A tyrosine on one of the target's helices stands at the middle of this site, between a largely nonpolar patch and a cluster of arginines. The target is a DNA-binding PadR family transcriptional regulator from Actinomycetota.

Target sequence: MRRQTYLILLALASGPLHGYGIVQRVGELSDGGVRIGAGTLYGALDRLAGDGLVEASGEEVVRGRNRRYYRLTGAGREAVAEETARLENLAAAARRLLGQARTEWGTA

Starting minibinder, 68 residues: DDEDEELSEPEKEFFASYMDDLLRRLAGRGLSRDEIKRIAFRDFKELFATDNYRLFLRLFDRYMREAQ

Folding the sequences together gives this model.
Amino acid sequence: MRRQTYLILLALASGPLHGYGIVQRVGELSDGGVRIGAGTLYGALDRLAGDGLVEASGEEVVRGRNRRYYRLTGAGREAVAEETARLENLAAAARRLLGQARTEWGTA
Amino acid sequence: DDEDEELSEPEKEFFASYMDDLLRRLAGRGLSRDEIKRIAFRDFKELFATDNYRLFLRLFDRYMREAQ
Repeated sequence: MRRQTYLILLALASGPLHGYGIVQRVGELSDGGVRIGAGTLYGALDRLAGDGLVEASGEEVVRGRNRRYYRLTGAGREAVAEETARLENLAAAARRLLGQARTEWGTA
Repeated sequence: DDEDEELSEPEKEFFASYMDDLLRRLAGRGLSRDEIKRIAFRDFKELFATDNYRLFLRLFDRYMREAQ
């Protein structure tokens, strides 16, 4: 899964968000390392909706304007969980390799 | 051309939501409209991957008018 796709899905894990809210959460989750533009966001949301991972969660009127909300589907939650597991496995592998390098230079 | 460039409806909602957040963050700081506009255009360029100031002004002026 692409990093920005994972972050968009993860941003929705705690509840529905509107488009700008998703971008804010992605920035927070990546410590400012990933900043997606509006066009990229909506292209991704369209694809994720077509894949059944995200769906419209309703609209509200805010200061006289419509604001659309998006949420994870059940399949979206499963996709996040799967990718999280892959990242955990990769991180564990990295720690073993880096620890092996330290052990070769140390007293192992 | 720039005259034909326009944001989609979701992108307009996005801009309005950004402006709502910006004005909330800047509340009570005594900034002029021109100061707010400068901050907003800086962010607009990044958020929409464009430097189209005429498009920005249309959106900004419309937002400010409708916020009243």

That tyrosine, Y20, meets F14, S17, Y18 and D21 on the binder's first helix. Binder F14 also covers the patch around target V23, A38 and Y42, while acidic side chains face the arginines. Nothing here has been tested at the bench: structures and binding effects alike are computed.

## Variant 1: D20I, E46W

Together, D20I and E46W are predicted to bind far worse than the starting design, our initial reference. Binder D20 normally pairs with target R63 and R67, and E46, on helix 2, with target R35. The variant cannot be placed reliably, but neither replacement could make those salt bridges.

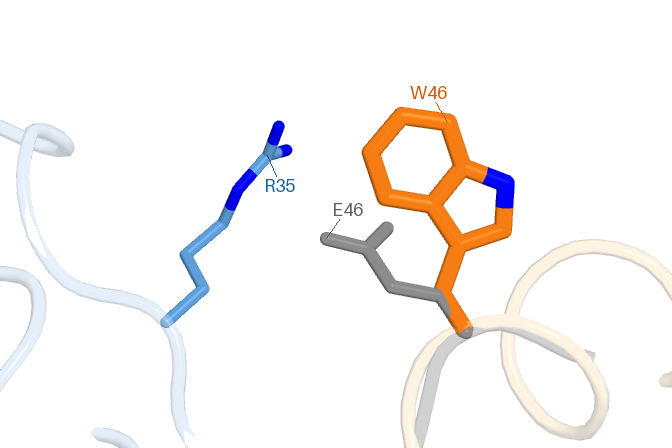
E46W near target R35, overlaid on the reference pose, with the old side chain gray, the new one orange and target residues blue. Dashes in these pictures mark polar contacts in a single prediction; only those that persist from model to model count as bonds in the text.

## Variant 2: P10I, D21W

The helix 1 pair P10I and D21W is computed to be strongly unfavorable. In the reference, P10 rests against target Y42 and hydrogen-bonds to it through the backbone, while D21 hydrogen-bonds to target Y20 and Q24. Tryptophan may crowd that polar spot, though there is no trustworthy structure to check.

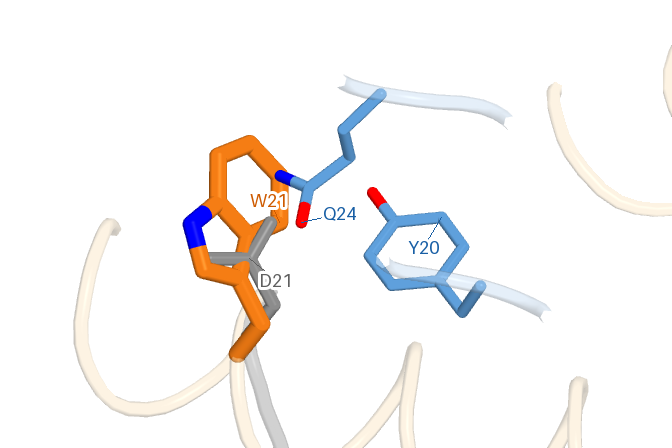
D21W overlaid on the reference pose, beside target Y20 and Q24.

## Variant 3: E13I, R62K

With E13I and R62K, predicted binding is much worse. Binder E13 lies against target N66 and holds R68 by a salt bridge and a hydrogen bond to its backbone; isoleucine only grazes N66 and R67. On helix 3, R62K gives up just a marginal contact with target R65, so the missing carboxylate is the likelier cause.

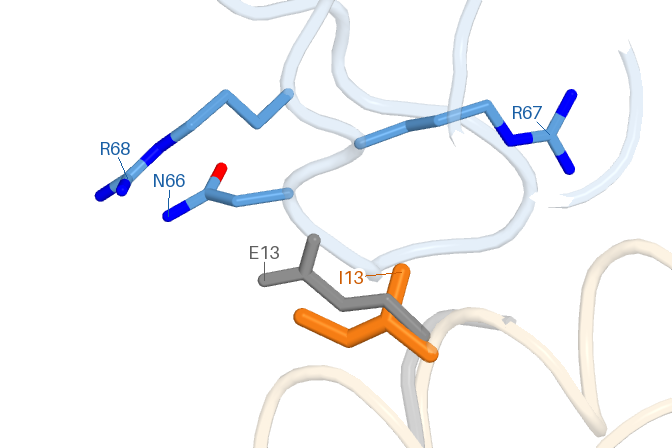
E13I with target N66, R67 and R68.

## Variant 4: E11D, F14Y

Combining E11D with F14Y is computed to be highly unfavorable. Binder E11 leans on target Y42, and F14 nestles among target G19, Y20, V23, A38, L41 and Y42. A hydroxyl may be hard to bury there, and aspartate has less reach, but the variant's placement is too uncertain to tell.

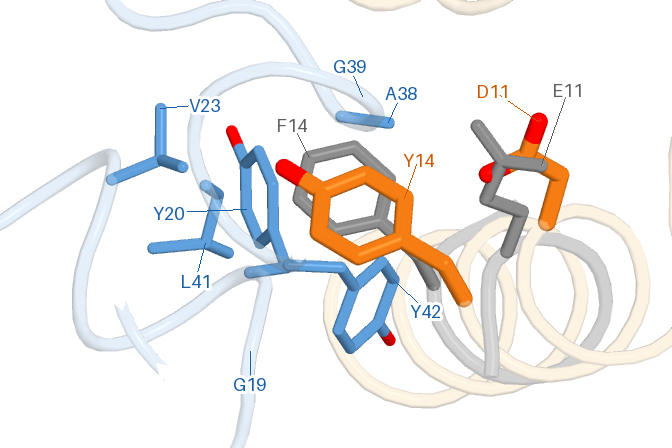
F14Y and E11D amid target Y20, V23, A38, L41 and Y42.

## Variant 5: F14V, D21T

F14V plus D21T is predicted to bind about as well as the reference, which stays. The smaller V14 no longer reaches target V23 or L41, and T21 touches target Y20 without aspartate's hydrogen bonds. Contacts with target Y42 also thin out. Binder L47 now settles against target Y20 and V23, perhaps compensating.

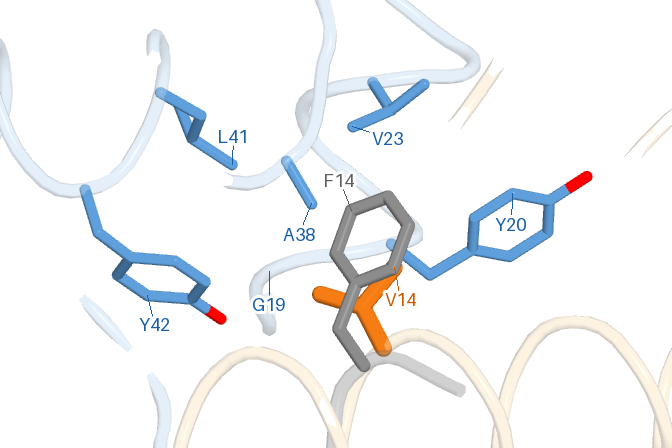
F14V with target G19, Y20, V23, A38, L41 and Y42.

## Variant 6: E13D, D20A

A binder carrying E13D and D20A is predicted to bind far worse. No dependable complex emerges. One mutation shortens the acid that reaches target R68 and the other removes the acid serving target R63 and R67, so weakened charge pairing is a reasonable guess.

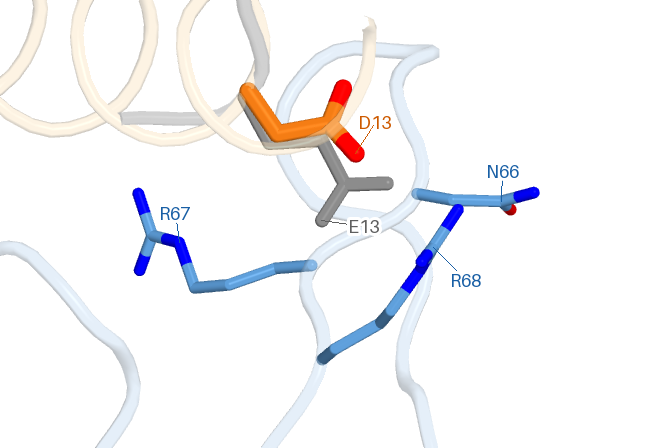
E13D superimposed on the reference pose, near target N66, R67 and R68.

## Variant 7: Y18R, F48R

Introducing Y18R and F48R is computed to be very unfavorable. In the reference, Y18 lies against target Y20, and F48, on helix 2, against target A38. The new geometry is uncertain, but exchanging aromatic rings for positive charges probably suits this arginine-rich surface poorly.

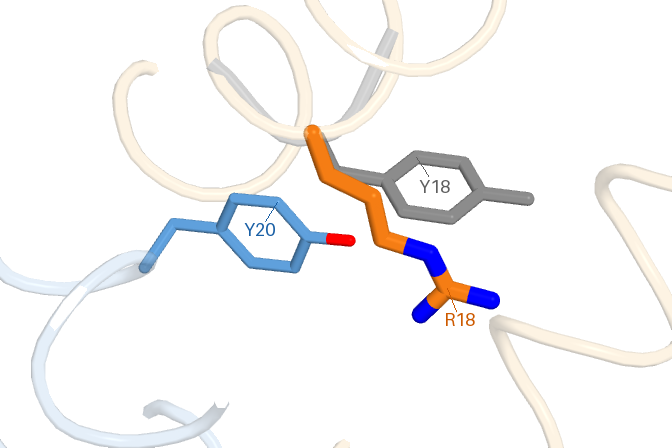
Y18R beside target Y20.

## Variant 8: E13V, A16Y

Predicted binding is far worse with E13V and A16Y. Binder V13 touches target R65 and R67 but cannot reproduce glutamate's polar bonds to R68. Y16 meets target R65, as alanine does, and binder E11 slips off target Y42. Losing the acid is again a plausible cause, although the bulkier Y16 may contribute.

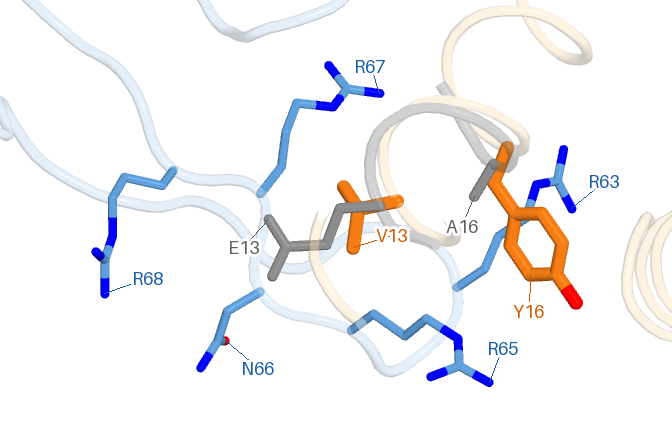
E13V and A16Y facing target R63, R65, N66, R67 and R68.

## Variant 9: E11N, F14V

Paired with E11N, F14V is predicted to bind worse. Binder N11 only skims target Y42, and V14 loses target V23, A38 and L41. Binder E13 shifts toward target R67, and P10 loses its hydrogen bond. Since valine also appears in the neutral variant 5, the accompanying mutation seems to matter.

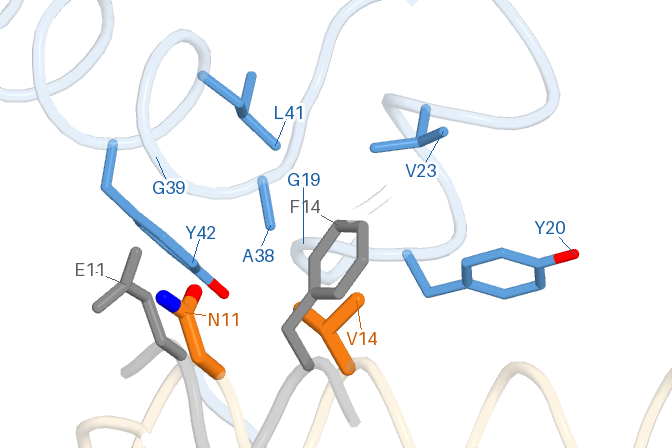
F14V and E11N near target Y20, V23, A38, L41 and Y42.

## Variant 10: E13R, D20P

E13R with D20P is computed to be severely unfavorable. Both remove acids that pair with target arginines. Without a credible structure I can only infer that the new arginine is repelled and that proline may disturb helix 1.

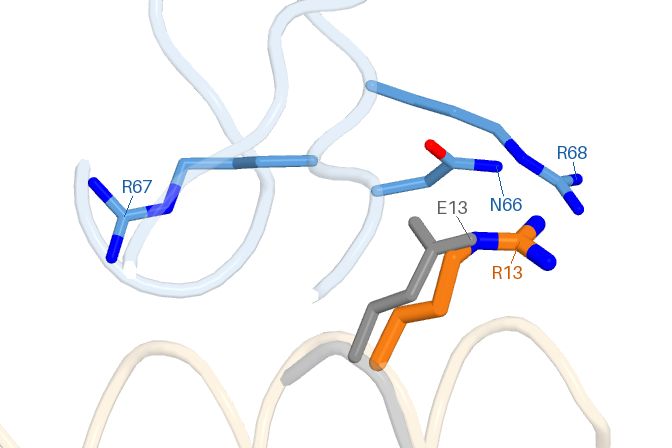
E13R laid onto the reference pose, with target N66, R67 and R68.

## Variant 11: E11Q, R62E

E11Q and R62E together are predicted to bind better, and this becomes the reference. Binder Q11 keeps glutamate's contact with target Y42, while E62 has no persistent partner where arginine brushed target R65. The contacts do not explain the gain, though an acid near the target's arginines may improve the electrostatics.

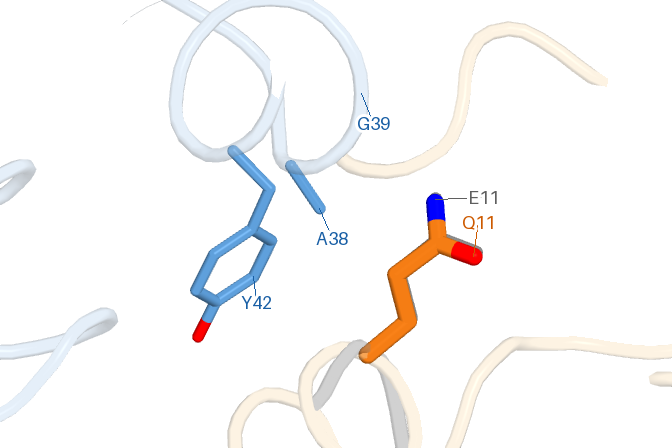
E11Q beside target A38, G39 and Y42.

## Variant 12: K12A, A16G

Adding K12A and A16G is computed to be favorable, and both carry forward. Binder A12 rests on target R65, where lysine had no lasting contact, and G16 trades alanine's contact with R65 for a backbone hydrogen bond to target R63. Binder E9 gains a salt bridge to R65, and E13 moves from target N66 and R68 toward R65 and R67. Smaller side chains and less positive charge may let the arginines approach helix 1.

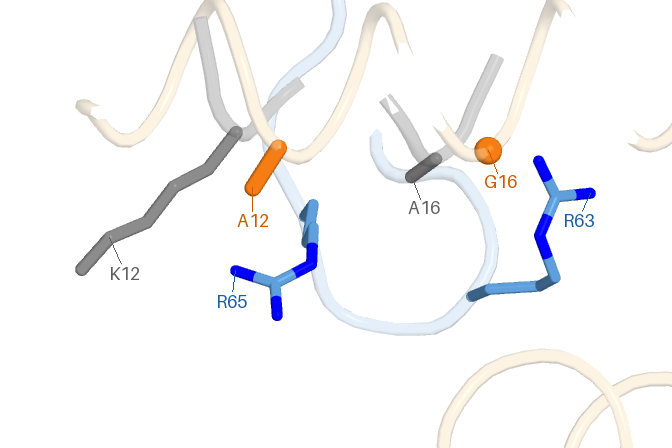
A16G and K12A with target R63 and R65.

## Variant 13: Y18I, R25Y

The combination of Y18I and R25Y is predicted to bind much worse. Binder I18 keeps target Y20 and adds G19 and A38, while position 25 remains peripheral. However, the binder shifts, separating P10 from target Y42 and E9 from target R65. The new contacts apparently do not repay those losses.

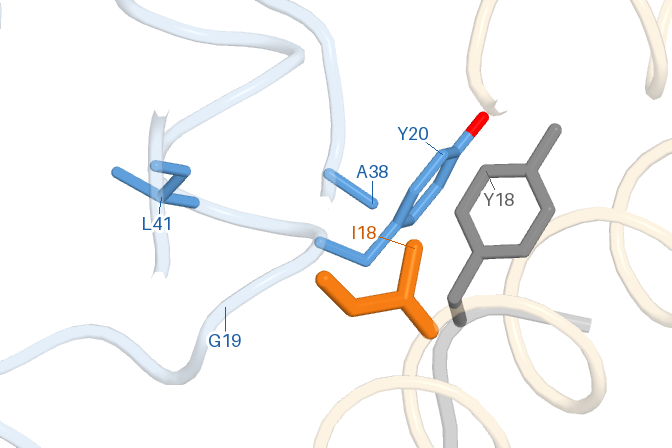
Y18I near target G19, Y20, A38 and L41, with the old binder laid onto the new pose.

## Variant 14: F14M, L59F

With F14M and L59F, the design is predicted to bind better and takes over as the reference. Binder M14 retains phenylalanine's partners except target L41, while Q11 gains target A38 and L47 gains target V23. Flexible methionine may let its neighbors settle closer. F59, on helix 3, makes only a new glancing contact with target R65, but its contribution cannot be separated.

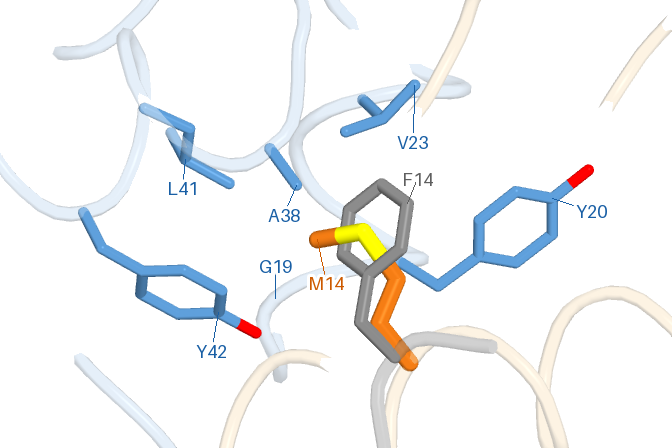
F14M among target G19, Y20, V23, A38, L41 and Y42.

## Variant 15: E13D, L55M

E13D alongside L55M is computed to be unfavorable. Binder E13 by now forms its salt bridge with target R67; aspartate preserves that but loses contact with target R65. Position 55, on helix 3, makes no steady contact either way, which suggests that the acid's length matters.

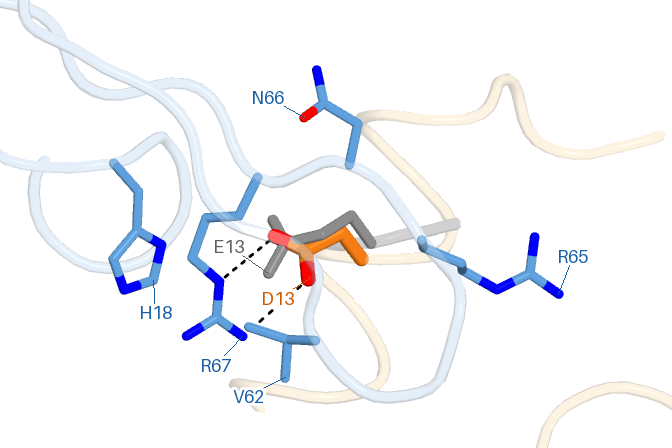
E13D with target H18, V62, R65, N66 and R67.

## Variant 16: S17Q, E66Y

S17Q and E66Y make predicted binding far worse. Binder S17 fits against target Y20 and hydrogen-bonds to target R67; glutamine bonds instead to target H18 and the Y20 backbone. Binder E9 and A12 both lose target R65, as though the longer side chain displaces the helix. On helix 3, E66Y gives up a faint contact with target R63.

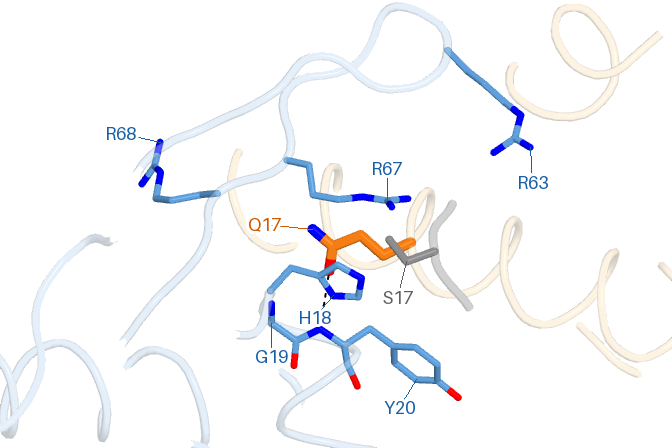
S17Q near target H18, Y20, R63 and R67.

## Variant 17: E13H, E66M

The pairing of E13H and E66M is computed to be strongly unfavorable, leaving the reference unchanged. No reliable arrangement is found. Both mutations remove negative charge near the arginines, and losing the salt bridge from binder E13 to target R67 is a likely cost.

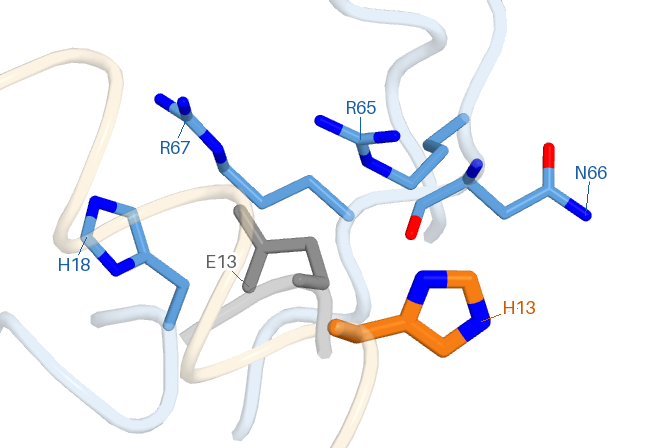
E13H with target H18, R65, N66 and R67.

## What the target wants

The best design is variant 14, which carries E11Q, K12A, F14M, A16G, L59F and R62E and is predicted to bind far better than the start.

Final sequence: DDEDEELSEPQAEMFGSYMDDLLRRLAGRGLSRDEIKRIAFRDFKELFATDNYRLFLRFFDEYMREAQ

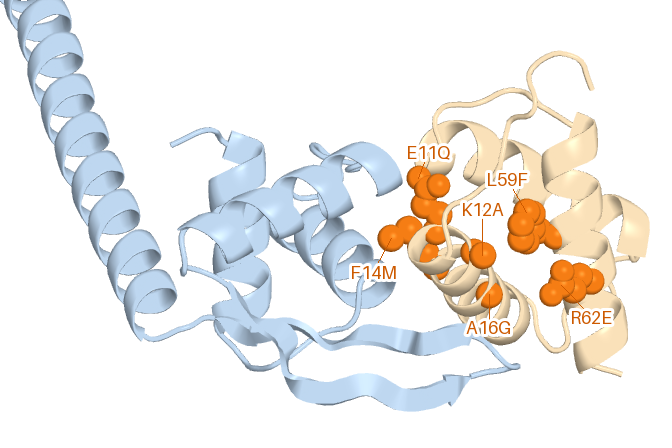
The final complex, with the target pale blue, the binder pale orange and side chains that differ from the start as orange spheres.

The predictions favor a first helix that offers nonpolar surface around target Y20 and acids to the arginines. Binder position 14 suits a hydrophobic side chain: methionine in the best design, with phenylalanine and, in one context, valine also accommodated. Binder P10 and Q11 hold target Y42, while a small polar S17, an aromatic Y18 and a hydrogen-bonding D21 surround target Y20. From helix 2, L47 and F48 cover target A38, and E46 pairs with target R35.

At the arginine cluster, the clearest preference is for glutamate at binder position 13, since every variant replacing it is predicted to bind worse. In the final model it pairs with target R67, binder D20 with target R63, and binder E9 and E62 with target R65. Small residues at binder positions 12 and 16 appear to leave those arginines room.

The predictions disfavor stripping or shortening these acids, adding positive charge, enlarging position 17, putting tyrosine at 14 or removing the ring at 18. Because the mutations all come in pairs, each single-position preference remains an inference.